Biochemist: The target is a DUF732 domain-containing protein from Intrasporangiaceae.

Target sequence: MALGAATALFALVTLSACSSTDEPSATTEQKQSADANAPQSASADRREQFLPLLRKYHDQLTWPPGRDVTPDEMWQGIAPNSGQVVLDDTAAQGEVGFRNLCAWALTAIDTVKAAKDTADVRKGLLQSQKLMPGGEAFSQAMADELVLDNIEKTQQFVAANKCDDSS

Starting minibinder: MKKLPEFVREFLEDLREIVERFIEKMKEDEDFNIDLLEFVYATLHFRLMRIFKKIKLTEEEKEELVEEMQEIVEELVEEYEEIEERR

The two are predicted to dock like this:
Amino acid sequence: MALGAATALFALVTLSACSSTDEPSATTEQKQSADANAPQSASADRREQFLPLLRKYHDQLTWPPGRDVTPDEMWQGIAPNSGQVVLDDTAAQGEVGFRNLCAWALTAIDTVKAAKDTADVRKGLLQSQKLMPGGEAFSQAMADELVLDNIEKTQQFVAANKCDDSS
Amino acid sequence: MKKLPEFVREFLEDLREIVERFIEKMKEDEDFNIDLLEFVYATLHFRLMRIFKKIKLTEEEKEELVEEMQEIVEELVEEYEEIEERR
């Protein structure tokens, strides 16, 4: 009987609805006090304020060889929407953590396809949790499947989060 | 969702594309992996939470996003139930 499978999917949808109403307090305190619809010169000022925060957190993590996402590259992905997004310390931490997790996930896929040992990429996936609260289950699930050289979940994570977009 | 940034619309488009792929997979494959589907859905939920953290949305806007997501996923649930009834 497959009713349990349908119920599980529906529970995930309802759980999403419940979780969406419980937002982190940081965004509440950091209301986009910066003028989000400001002129283009204000956008350059936001970049100058945000890049040091990105660098601060970038330097706390280990990055996979060949996939070090620089603070400038992270900003390029943010810039089109910079007037509409929160650009505080917490946002920088989350962006760096997410980009680091993506970088290690992509590297893990490369490693398995090249039939290389996955120990370093598994460690990289797990260390990214330091800056990415809420991502721990995904990094753990990906690291676990890599013990057996399985990349199914890692491939889906990369696709669902568009990790391989240039920014 | 007429006033939301492009990456929010992109999220909904990606979700629909993923659901459509899984519906096709369920039709083709008796050994459909429900654990993988649950993982994919959880990662999309995580992406939605990141959107909520990035943008200050009103509670009404958050509810609208959740409702759109639910509508898309309900198509998957309906297709799954139809397939299971035929088996």

Structural biologist: Every structure and binding outcome here is computed from a model of the interface, not measured.

Biochemist: What do the binder mutations E10G and I34L do?

Structural biologist: They are predicted to impair binding. Originally, Glu10 forms a salt bridge with target Lys162, and Ile34 rests against target Ala5. Glycine gives up that charge and may loosen the first helix, but the variant cannot be placed reliably, so the cause is uncertain. The start remains the running best.

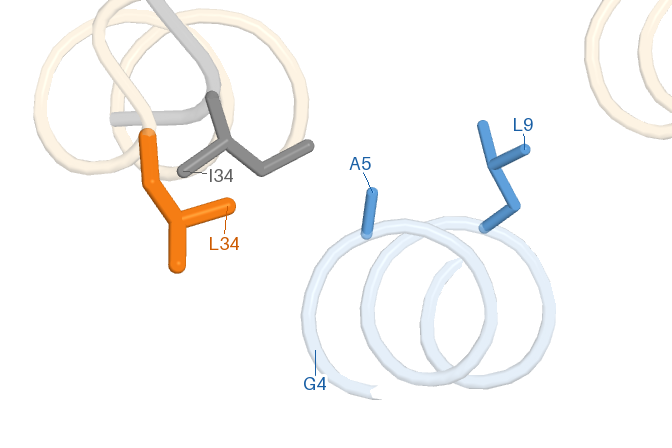
I34L near target Gly4, Ala5 and Leu9, with the old side chain gray, the new one orange and target residues blue. Dashes in these pictures mark polar contacts in a single prediction; a bond that most other predictions lack is treated as absent in the text.

Biochemist: Next come P5L, D14Q, N33Q and Q70E.

Structural biologist: Predicted binding is sharply reduced, and the docking is unreliable. Neutral glutamine cannot keep Asp14's salt bridge to target Lys162. Pro5's contact with target Gln84 and Gln70's with target Val13 are also at stake, so no single mutation can be blamed.

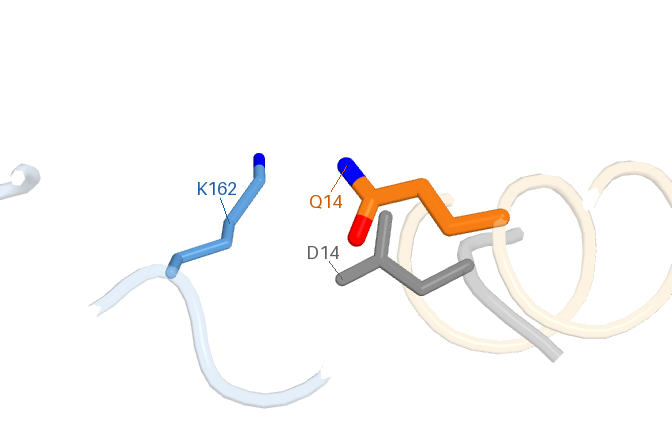
D14Q beside target Lys162.

Biochemist: What about F46W with Q70E?

Structural biologist: Computed binding goes up, and this becomes the running best. In the second helix, Phe46 lies against target Met132, Gly134, Gly135 and Phe138. Tryptophan keeps these and adds Phe98 and Phe157, so its larger ring plausibly fills this hydrophobic patch better. Glu70 only grazes target Val13, though the mutations are not tested separately.

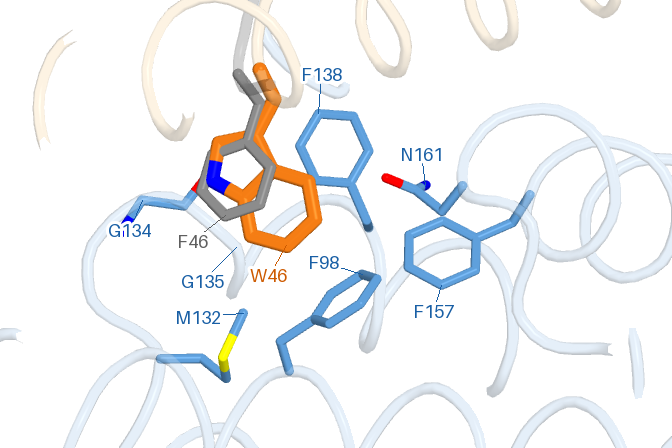
F46W among target Phe98, Met132, Phe138 and Phe157.

Biochemist: And K53T with K54M on that design?

Structural biologist: The pair is predicted to be strongly deleterious, with no dependable placement. Binder Lys53 and Lys54 form salt bridges with target Glu23 and Glu95, respectively. Both replacements are uncharged, which may explain the loss.

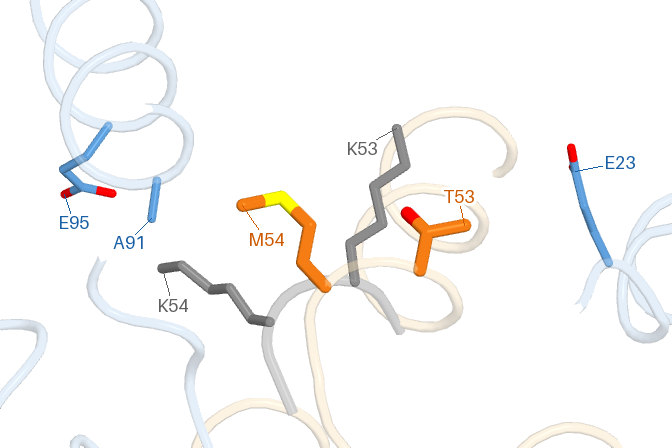
K53T and K54M near target Glu23, Ala91 and Glu95.

Biochemist: How do F39M and L48D fare?

Structural biologist: They are predicted to be very damaging, and the model finds no convincing fit. Binder Phe39 nestles among target Phe138, Ala141, Lys153 and Phe157, where flexible methionine may replace a flat ring poorly. Leu48 has no consistent target contact, but aspartate there could destabilize the binder's helix.

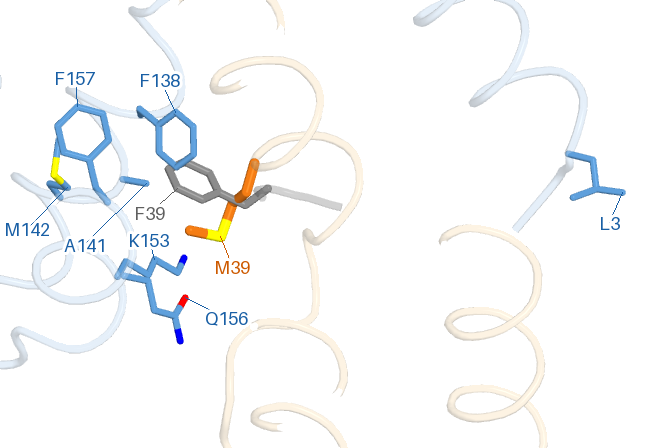
F39M near target Phe138, Ala141, Lys153 and Phe157.

Biochemist: Suppose W46F is combined with K54F.

Structural biologist: Computed binding goes down, and the binder shifts. The smaller ring at 46 retains only target Met132 and Phe138. Phe54 keeps the backbone hydrogen bond to target Val86, which needs no particular side chain, but trades the Glu95 salt bridge for contact with Thr90 and Ala91. Binder Arg50 picks up Glu95, apparently without making up the difference. Trp46 and Lys54 stay.

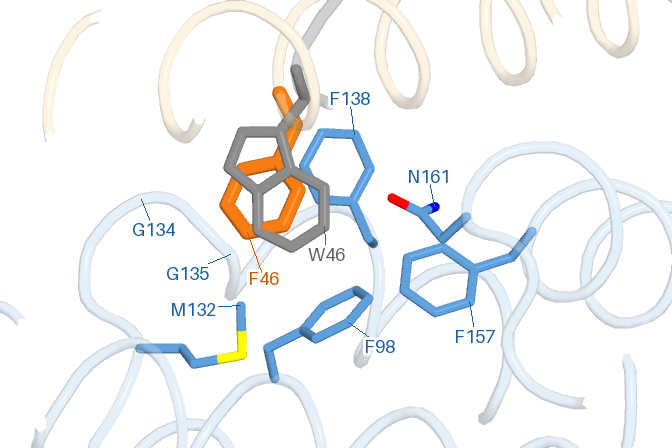
W46F among target Phe98, Met132, Phe138 and Phe157.

Biochemist: What follows from E10R, D35T and K62R?

Structural biologist: Predicted binding is reduced. Binder Glu10 and Asp35 lose their salt bridges to target Lys162 and Lys153. Arg10 merely brushes target Asp165 and Ser167, while Arg62 gains contact with target Ala17. The two lysines seem to favor acidic partners.

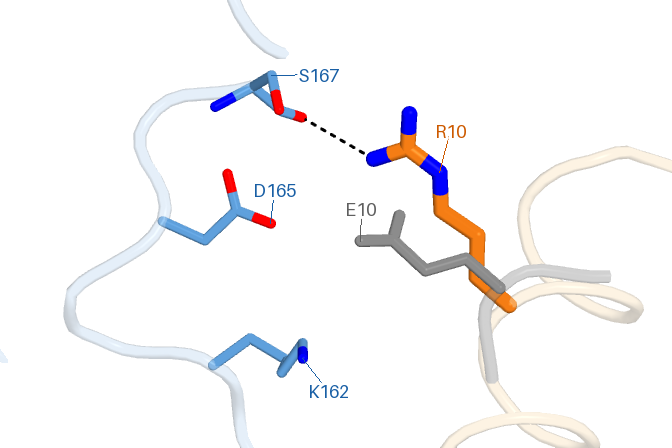
E10R near target Lys162, Asp165 and Ser167.

Biochemist: Then F39R and E70D?

Structural biologist: These are predicted to impair binding severely, leaving the placement unresolved. Binder Glu70 hardly contacts the target, so suspicion falls on Arg39, which would bring a positive charge into a largely hydrophobic site beside target Lys153.

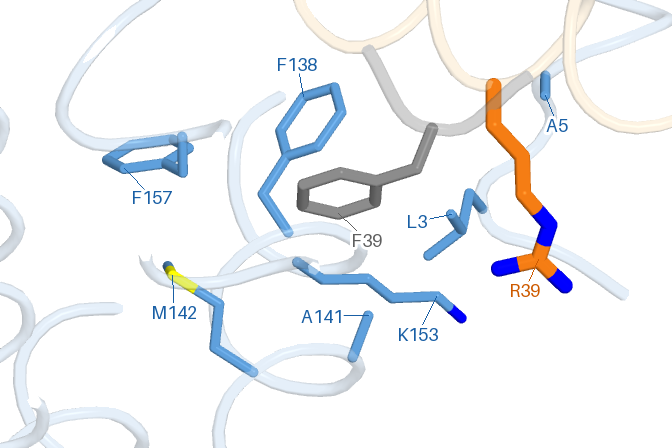
F39R overlaid on the earlier design's pose, near target Phe138, Lys153 and Phe157.

Biochemist: What happens with H45A, W46F and R47K?

Structural biologist: Computed binding drops steeply, and no trustworthy complex emerges. The smaller ring again gives up tryptophan's reach, and lysine may not reproduce Arg47's hydrogen bond to the backbone of target Ala160. His45 only skims target Leu12. Their individual effects cannot be separated.

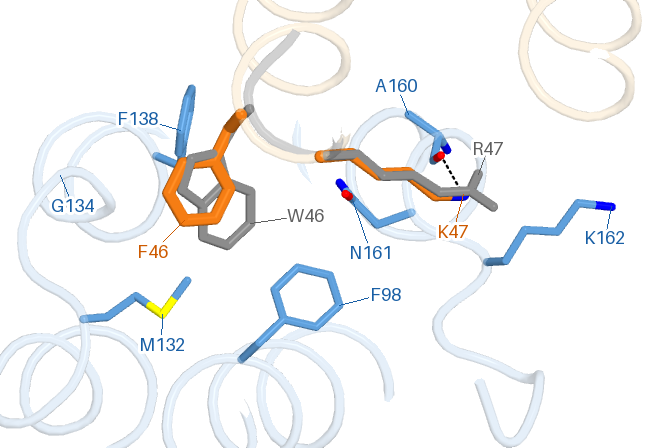
W46F and R47K near target Phe98, Phe138 and Ala160.

Biochemist: And H45A alongside A42G and F52L?

Structural biologist: This combination is predicted to be beneficial and becomes the running best. Gly42 has less contact with target Phe138 than alanine has, and neither Ala45 nor Leu52 engages the target consistently. The binder shifts, and its Thr43 exchanges contact with target Ala160 for a hydrogen bond to Asn161. Smaller side chains may let the helix settle differently, but the contacts offer no clear explanation.

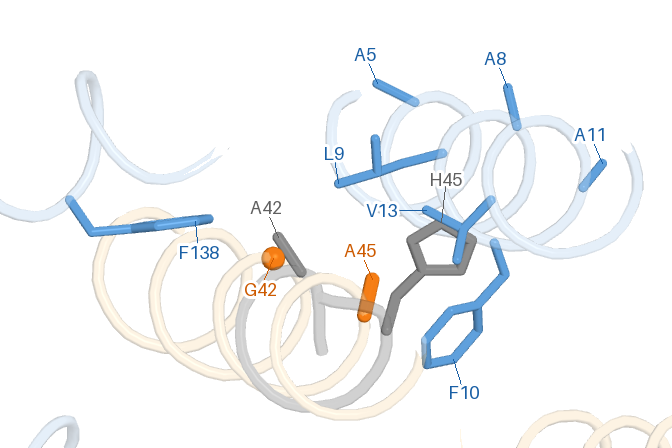
H45A and A42G near target Leu9, Val13 and Phe138.

Biochemist: The next round has L36A, F39M, V40A and K62W.

Structural biologist: Predicted binding is greatly reduced, without a credible docking. Binder Leu36 leans on target Glu152 and Lys153, and Val40 on Gln156. Shortening both while removing the Phe39 ring probably strips away much of the second helix's packing. Lys62 has little contact to lose.

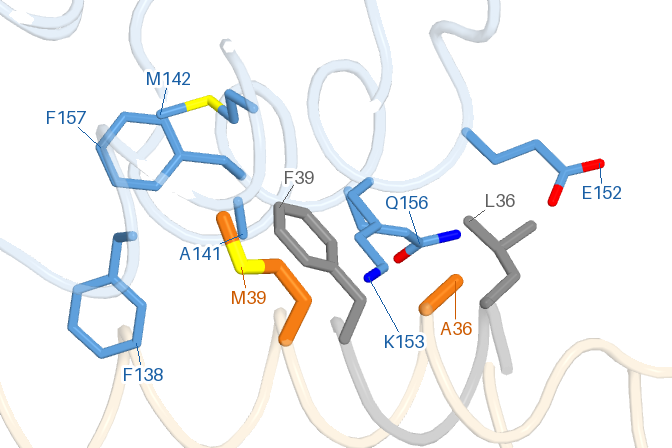
F39M and L36A near target Phe138, Glu152, Lys153 and Phe157.

Biochemist: How about F7L and T43V?

Structural biologist: They are predicted to improve binding, and both enter the running best. Valine resembles threonine in shape, with a methyl replacing the hydroxyl. It loses the hydrogen bond to target Asn161 but adds Phe157 and Ala160 to its Phe138 contact, suggesting that this spot suits a nonpolar group. Leu7 leaves target Asn81 and lightly meets Val85, and its share is unknown.

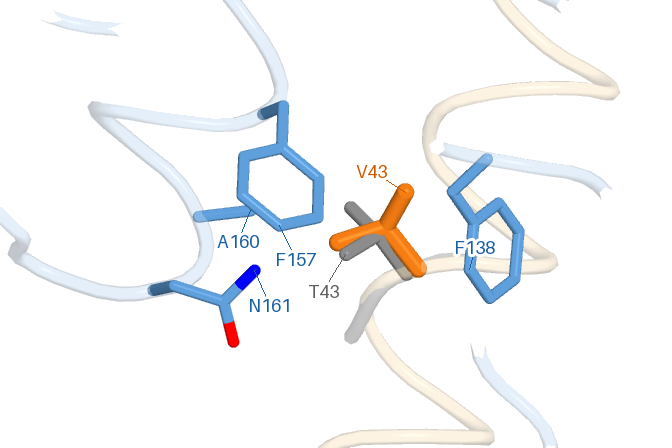
T43V among target Phe138, Phe157, Ala160 and Asn161.

Biochemist: What of Y41L, K62R, M69F and E78K?

Structural biologist: The set is predicted to be advantageous and is carried forward. Leu41 loses tyrosine's contacts with target Ala6 and Leu9, Phe69 has less target contact than methionine, and Arg62 and Lys78 make none consistently. Elsewhere, binder Leu7 reaches target Asn81, and Lys56 forms a backbone hydrogen bond with target Gln84. The benefit may therefore be indirect.

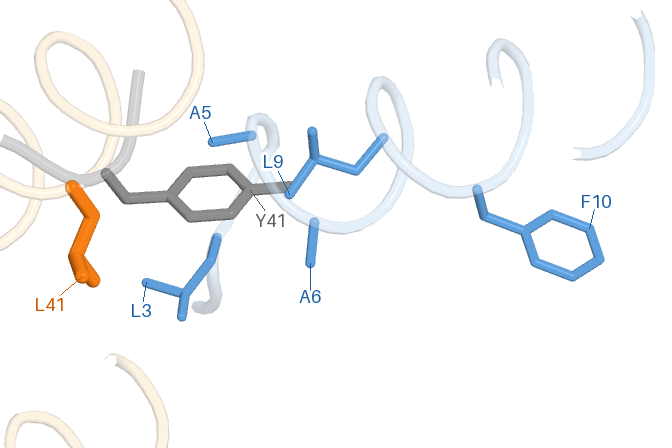
Y41L near target Ala5, Ala6 and Leu9.

Biochemist: Now L36R, G42L, V43M and R47M?

Structural biologist: Predicted binding is essentially unchanged, so the running best stands. Arg36 gains a salt bridge to target Glu152, and Leu42 makes only glancing contacts. Met43 swaps target Phe138 for Ala160, while Met47 replaces a hydrogen bond with packing against target Ala160 and Asn161. As the binder shifts, gains and losses seem to cancel.

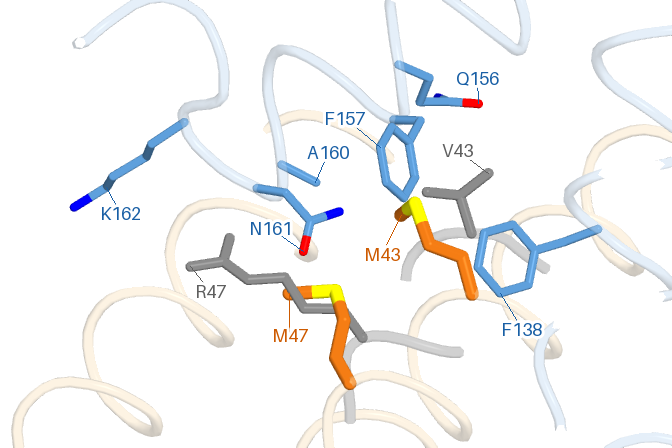
V43M and R47M near target Phe157, Ala160 and Asn161.

Biochemist: And F39Y, G42A and L48F?

Structural biologist: These are predicted to be neutral and are not kept. Tyr39 still meets target Phe138 and hydrogen-bonds to the Lys153 backbone, but loses Ala141 and Phe157. Ala42 regains contact with target Phe138, Phe48 makes no lasting contact, and binder Asp35 loses its salt bridge. Keeping a ring at 39 may be why this is tolerated.

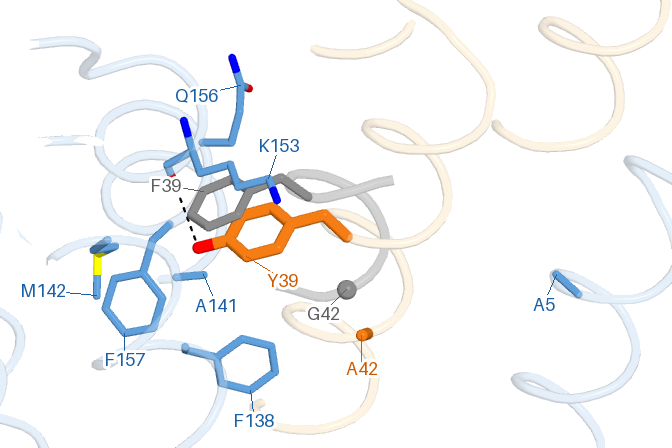
F39Y and G42A near target Phe138, Lys153 and Phe157.

Biochemist: Which design is best overall?

Structural biologist: The one from round thirteen, with a confidently modelled interface and far better predicted binding than the start.

Final sequence: MKKLPELVREFLEDLREIVERFIEKMKEDEDFNIDLLEFVLGVLAWRLMRILKKIKLTEEEREELVEEFEEIVEELVKEYEEIEERR

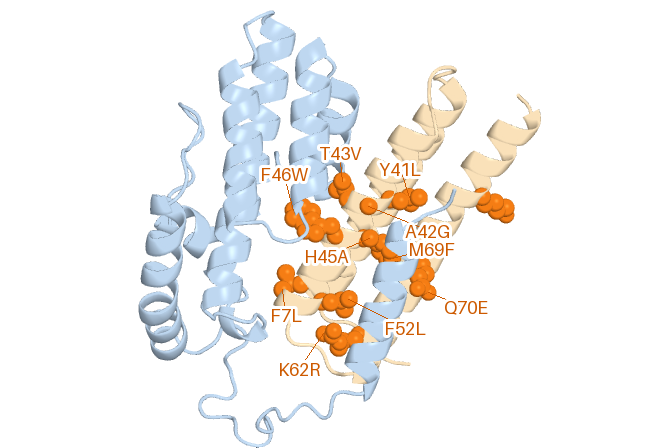
The final complex, with the target pale blue, the binder pale orange and side chains that differ from the start as orange spheres.

Biochemist: What does this target want from a binder?

Structural biologist: The predictions favor a hydrophobic helix face over target Phe98, Phe138 and Phe157, with an aromatic ring at binder position 39, tryptophan at 46 and a nonpolar side chain such as valine at 43. Around it, they favor acids at binder positions 10, 14 and 35, near target Lys162 and Lys153, and lysine at 54 facing target Glu95. Backbone hydrogen bonds from binder 54 and 56 to target Val86 and Gln84 secure the edge.

Since the mutations all come in groups, these preferences are inferences. They argue against removing the ring at 39, shrinking 46, trimming 36 and 40 together, or discarding the charges that pair with the target.